Nanobody designs against the MEMO1 family protein SPV1_08141

The target is the bacterial MEMO1 family protein SPV1_08141, with this sequence: MSVRPAAVAGLFYPADRAELCDMIARELAQVDVVSPCPRALVAPHAGYIYSGPTAAYAYALLSKSPVSRVVIAGPAHRVAFRGVAVASSSAFRTPLGDVPLAADGRELAERFDCVAIDDGAHAMEHSLEVQLPFLQTVLGSFELLPLCVGAVEASELADVLESLWGDAQMLFVISSDLSHYHPYAEARRMDLTTIDRILEGQSIDHEQACGATGINAMNILAKQHGLQAQLLDYRNSGDTAGDRDRVVGYASLAFG

Starting nanobody, numbered sequentially along the chain: QVQLVESGGGLVQAGGSLRLSCAASGRTSSIKLMGWFRQAPGKEREFVAAIVWSGDNTYYADSVKGRFTISRDNAKNTVYLQMNSLKPEDTAVYYCAALTFVDNDWLGPEAYAYWGQGTQVTVSS

In silico complex, binder last:
């Protein structure tokens, strides 16, 4: 069994362990939100200088949580395919260490026609990996179930996620950015509308969020289990390190 | 605000080697990824290799894996492309490029804000 090496260390987040630890610690220290430990989160997946402050609002909620297993559903950006890809790797590596994979991935591939083992889909995919340094920091040890989401219906993905719901120590993380490449004011208007739709349990499309399938699937689960969605933080790249002519929107949400 | 200057191109026989250099100046602290692209006559510009500015990750096009090696000298703000086992189909103008804003398409030429003027590599049969 091979370890999946960090694909985007030095690009989306610092490759140096000490620098990475310091950056995450500073971003978590800025969060003053108090809330019960969620069952699910939505977190952005841009470079840490852009979306890290927003991601910190989601991950700060996990302090002292009993979470020991995390399923991450993130959209495929590099490889086009139908369905949901799980990995055969023994662990995913970051500068903070190796995160062992849960055994459930092989079982999901046997159980669901839309799920297949595809390490190629994961190899260069940043959307799941960028969540790991935050999770390693706030949880310490945990097992990862990585779901790289290709072309699949939200209801199909929801069935896969529902099969994992019975594990009380499982955290569900949906990785997504919101709008892409609009001027600042337009992006803010679009993104706030998208957030309102998510909070109301309404479907969104891929123009509104790259992880729309995962978010829509999570809303199906939220209705089935009586969860409430809560906005934790919204900003865009123009609020952090980017210019304001072409911004990317970021939100952190909790379902609890 | 970032300037890139390539050097090291030339004529070489098939099976030979060349080493390209790309020196970066200006606001180099804004660079996240340095890449090499190439363009043969009548063809579109294609990705060759890239290296993160701070870190060890490298990326290669399938056509050059095992033959080309990208590396970096931090003290000189310079990126190198060692090209071994060269083939006539490697003949192209090679461009150095810098990416300063990381988004989903970081291997595509559209993601790179700064470009060098290019250096010709010709591989004779």

All structures and binding outcomes here come from computation, and none has been measured.

Design 1 makes the substitution S54K in CDR2 and is predicted to bind more tightly than the starting nanobody. Lysine only grazes target G10 and A15, just as serine does, so the contacts do not explain the gain. This design becomes the incumbent.

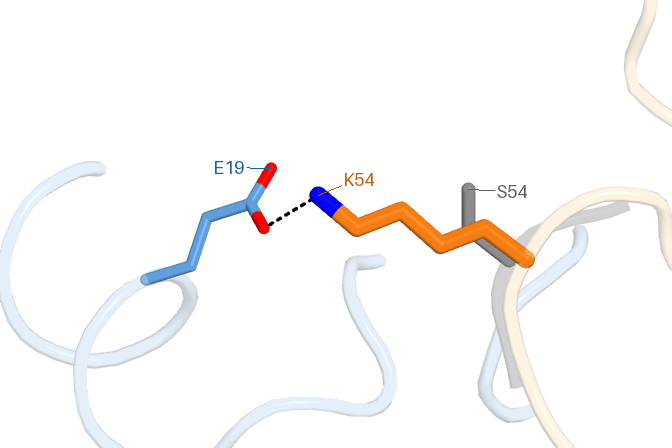
S54K with target E19, showing the old side chain in gray, the new one in orange and the target in blue. Throughout, dashed lines are the polar contacts of just the one model drawn; only those that persist from model to model count as bonds in the text.

Design 2 combines L33E in CDR1 with F101Y in CDR3, and its predicted binding is far weaker. In the incumbent, L33 rests against target L11 and F101 against target Y50, but the variant has no reliable modelled placement. A charge beside a leucine is a plausible cost, although the added hydroxyl could also be responsible. Neither substitution is kept.

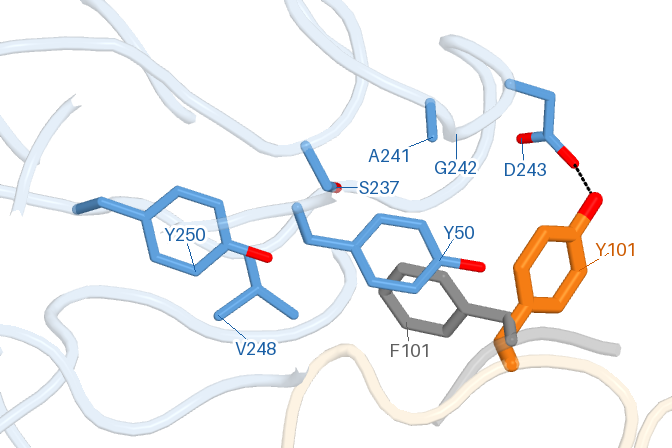
F101Y with target Y50, S237, V248 and nearby residues.

With F101I and L107Y, both in CDR3, design 3 is predicted to bind much more weakly. Isoleucine still meets target Y50, while position 107 trades target M124 for R78. Binder V102 and D103 gain contacts, but binder N104 loses its hydrogen bonds to target R78 and H126. The loop appears to settle differently, through either substitution or both, and the incumbent stays.

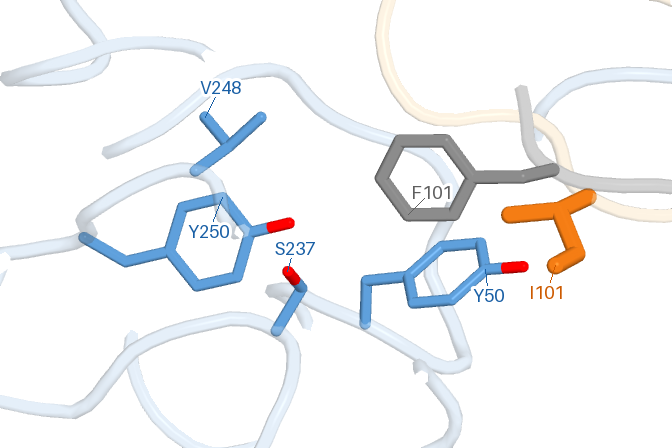
F101I with target Y50, S237, V248 and Y250.

Design 4 carries Y59F in CDR2 and is predicted to bind far more weakly. Y59 hydrogen-bonds to the backbone of target A7 and leans on target M124. Phenylalanine touches both but cannot make the bond, and binder D103 also loses hold of target Y181. Since only a hydroxyl is removed, that group probably helps set the nanobody's position. Y59 is retained.

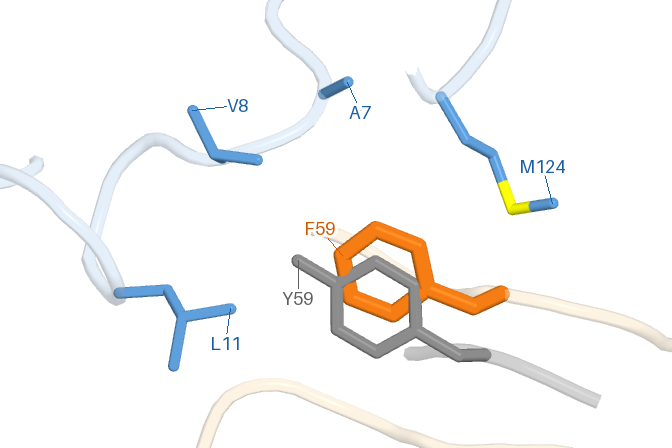
Y59F with target A7, V8, L11 and M124.

Y59L, in design 5, is also expected to bind much more weakly than the incumbent. Leucine has neither the hydroxyl that reaches target A7 nor the ring that lies against target M124, and no trustworthy complex emerges. Hydrophobicity alone seems insufficient here.

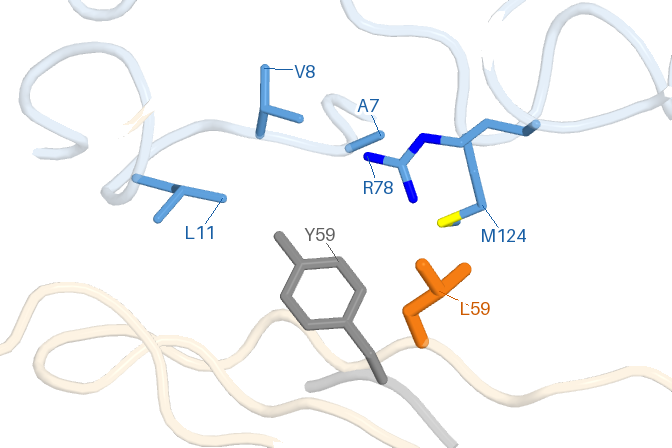
Y59L with target A7, L11, M124 and nearby residues.

Design 6 introduces V102Y in CDR3, and predicted binding weakens greatly. The incumbent's valine nestles against target L11 and F12. Tyrosine may be too large for that space, though the modelled arrangement is too uncertain to show a clash. Valine stays.

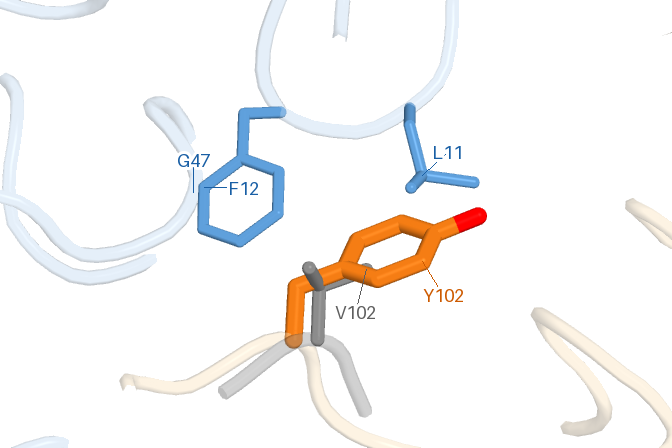
V102Y with target L11, F12 and G47.

Design 7 pairs V102M with N104Y and is predicted to bind far more weakly. It replaces both the valine against target L11 and F12 and the asparagine that hydrogen-bonds to target H77, H126 and H180. Both new side chains are larger, so crowding is possible, but the complex cannot be modelled with confidence and their effects cannot be separated. Both are dropped.

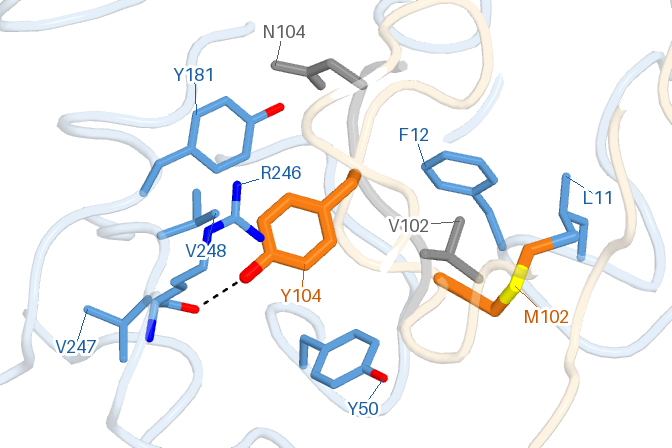
N104Y and V102M with target L11, F12, Y50, Y181 and nearby residues.

In design 8, K54S accompanies W106F in CDR3, and the result is predicted to bind much more weakly. The smaller ring keeps tryptophan's contacts with target L11, F12 and R78 but gives up V8 and H126. The return to serine also undoes the gain of design 1, so the loss cannot be assigned wholly to phenylalanine. The incumbent is unchanged.

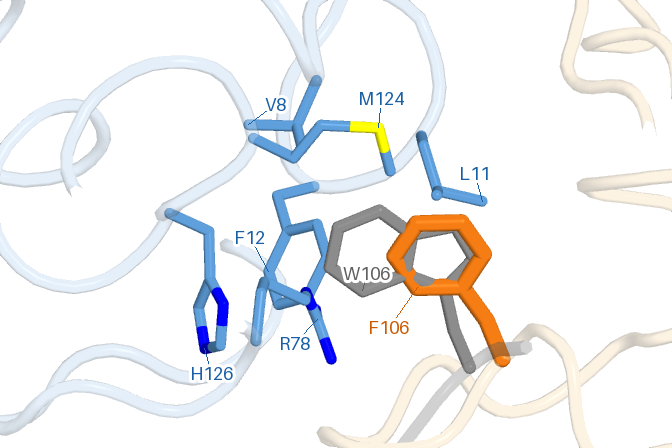
W106F with target V8, L11, F12, R78, M124 and H126.

V102L and L107Y together make design 9, which is expected to bind far more weakly. L102 keeps target L11 and bonds to the backbone of target G47, but loses F12. Y107 again lies against target R78 instead of M124. Despite new contacts elsewhere, binder N57 loses its hydrogen bond to target A9, and binder N104 its backbone bond to R78. That last loss also occurs in design 3, so the shared tyrosine may disturb the loop. The pair is set aside.

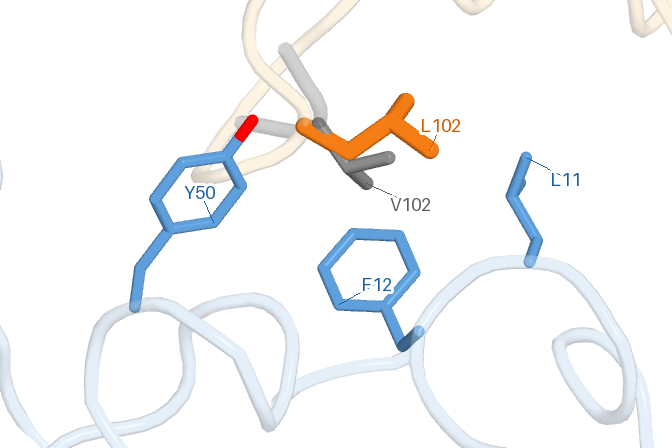
V102L with target L11, F12 and Y50.

Design 10 makes V52I in CDR2 and is predicted to bind more weakly. Isoleucine keeps valine's contact with target G10 and adds L11. In CDR3, however, D103 switches its hydrogen bond from target Y181 to H180, and N104 loses its bond to target H126. A little extra bulk may be enough to shift the whole interface, and V52 remains.

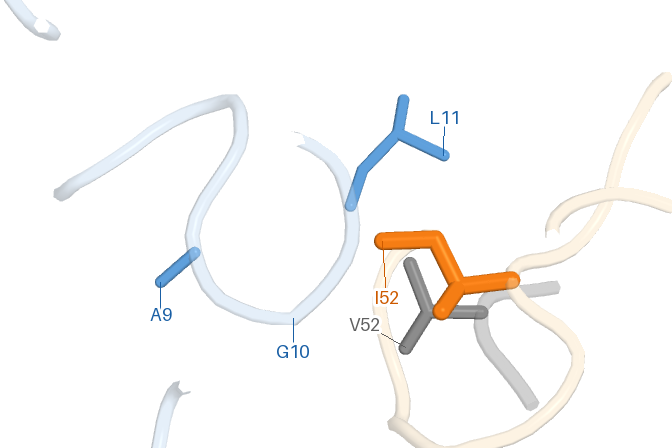
V52I with target A9, G10 and L11.

Design 11, with D105G in CDR3, is predicted to bind more weakly as well. Aspartate forms a salt bridge with target R78, whereas glycine makes no lasting contact. The missing charge pair is the simplest explanation, perhaps along with a floppier loop. D105 is kept.

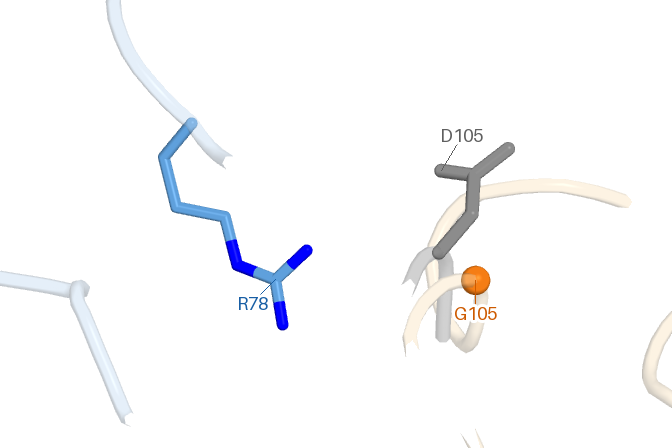
D105G with target R78.

Design 12 joins Y59I to W106L, and its predicted binding is much weaker. It removes the hydroxyl that bonds to target A7 and the broad ring that covers target V8, L11 and F12, leaving no dependable model of the complex. The other substitutions at position 59 suggest that losing tyrosine could suffice, so this says little about leucine. The incumbent stands.

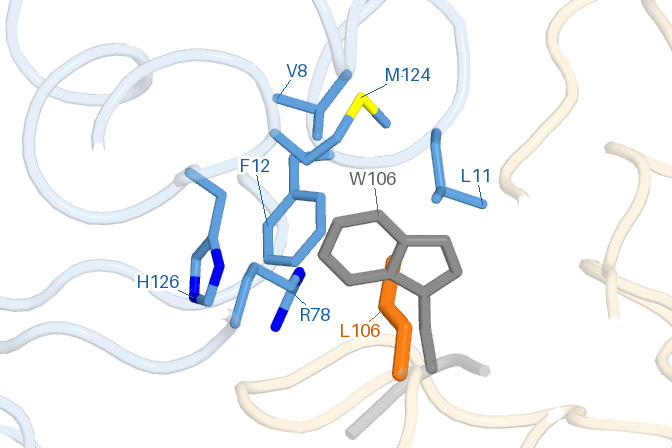
W106L with target V8, L11, F12 and nearby residues.

Design 13 combines N104P with W106F and is predicted to bind more tightly. Proline gives up asparagine's hydrogen bonds to the target histidines, yet still touches target H126 and keeps the backbone bond to target R78. F106 covers target V8, L11, F12 and R78, and binder V102 now touches target Y50 and bonds to it through its own backbone. Proline may stiffen the loop in a shape that suits the smaller ring. W106F also appears in design 8, with a different partner and the opposite outcome, so credit belongs to the pair. This is the new incumbent.

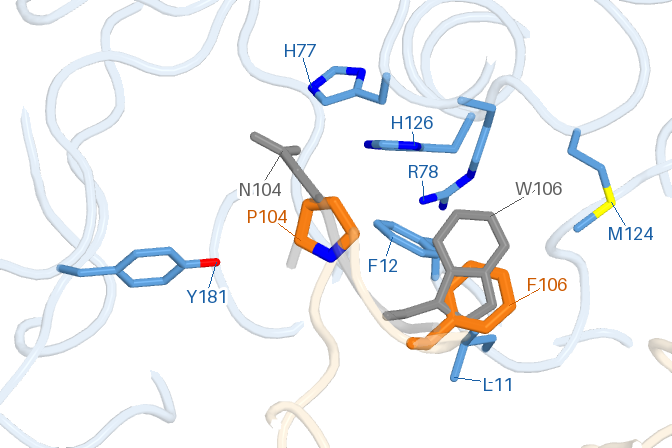
W106F and N104P with target L11, F12, H77, R78, H126 and nearby residues.

Adding D103N in CDR3 gives design 14, which is predicted to bind more tightly than that incumbent. Aspartate's hydrogen bond to target Y181 gives way to glancing contacts with target F12 and Y181, and binder F106 loses target V8. These changes do not account for the gain, though a neutral amide may be easier to shield from water than a charge. D103N is carried forward into the incumbent.

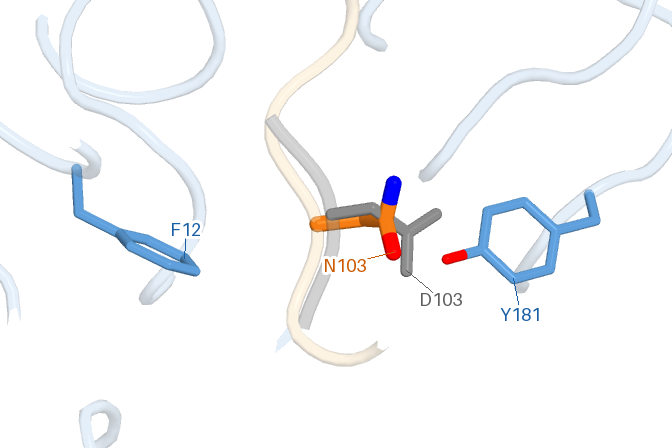
D103N with target F12 and Y181.

Design 15 carries N103L and L107F and is predicted to bind far more weakly. Leucine loses even asparagine's light contact with target F12 and Y181, while F107 merely brushes target R78 and M124. Binder F101 also parts from target S237. The added hydrophobic surface seems to find little to rest on, but neither substitution is tested alone, and neither is kept.

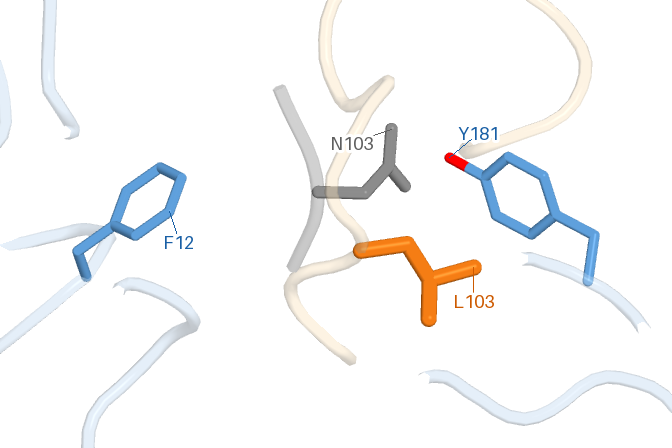
N103L with target F12 and Y181.

With F106L, design 16 is expected to bind much more weakly. Leucine still reaches target L11 and F12 but not R78, and binder V102 loses both its contact and its hydrogen bond with target Y50. An aromatic ring probably spans this surface and supports the loop in a way that leucine cannot. F106 stays.

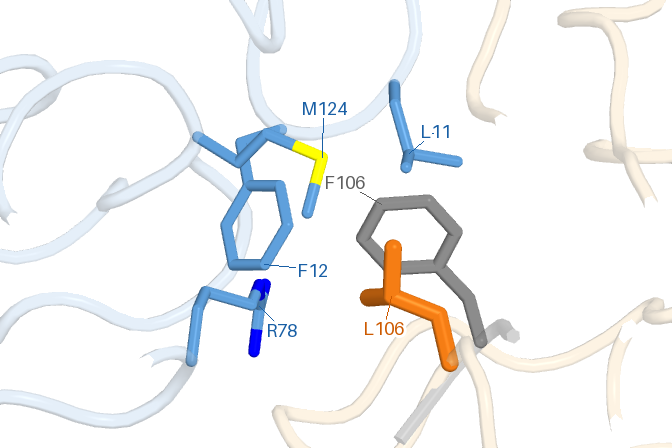
F106L with target L11, F12, R78 and M124.

Design 17 makes K32E in CDR1, and predicted binding is far weaker. Lysine only skims target G10, L11 and I49, and glutamate skims the latter two. Binder V102 again loses its hold on target Y50. The charge reversal may unsettle CDR3 indirectly, since the direct contacts explain little. K32 is retained.

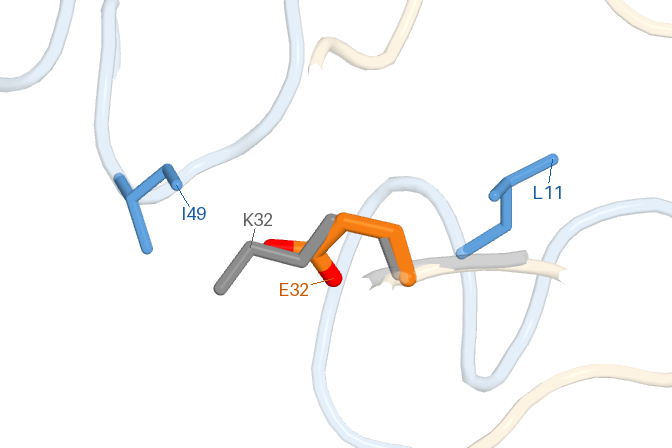
K32E with target L11 and I49.

The best design overall is design 14, which carries S54K, D103N, N104P and W106F. Its interface is modelled with confidence, and it is predicted to bind far more tightly than the starting nanobody.

Final sequence: QVQLVESGGGLVQAGGSLRLSCAASGRTSSIKLMGWFRQAPGKEREFVAAIVWKGDNTYYADSVKGRFTISRDNAKNTVYLQMNSLKPEDTAVYYCAALTFVNPDFLGPEAYAYWGQGTQVTVSS

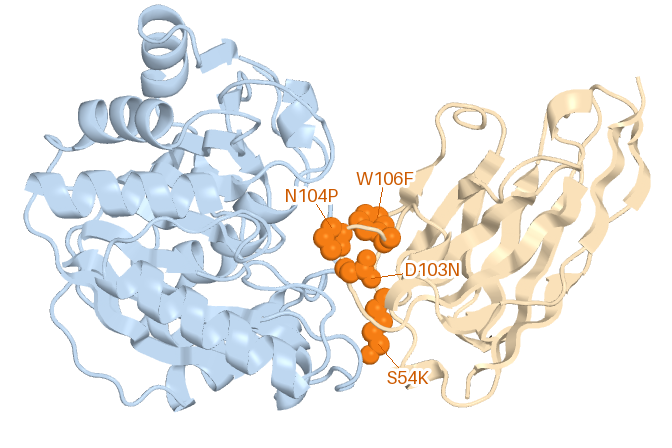
The whole final complex, with the target in pale blue, the binder in pale orange and side chains that differ from the start as orange spheres.

The predictions favor a binder that fits closely around the target's loop from A7 to F12. Binder L33, V52, V102 and F106 supply the hydrophobic surface, with valine preferred at 52 and 102 and an aromatic ring at 106. Binder N57 and Y59 hydrogen-bond to that loop's backbone, and the Y59 hydroxyl appears especially valuable. Binder F101 and V102 engage target Y50. Near target H77, R78 and H126, the favored combination is P104 with F106, alongside an aspartate at 105. At the margins, the predictions prefer neutral, polar asparagine at 103 and lysine at 32 and 54.

They argue against replacing Y59, enlarging 52 or 102, placing leucine at 106, reversing the charge at 32 or removing it at 105. Glutamate at 33, replacements for F101, leucine at 103, tyrosine at 104 and aromatic residues at 107 also look unfavorable, although each is seen only alongside another substitution.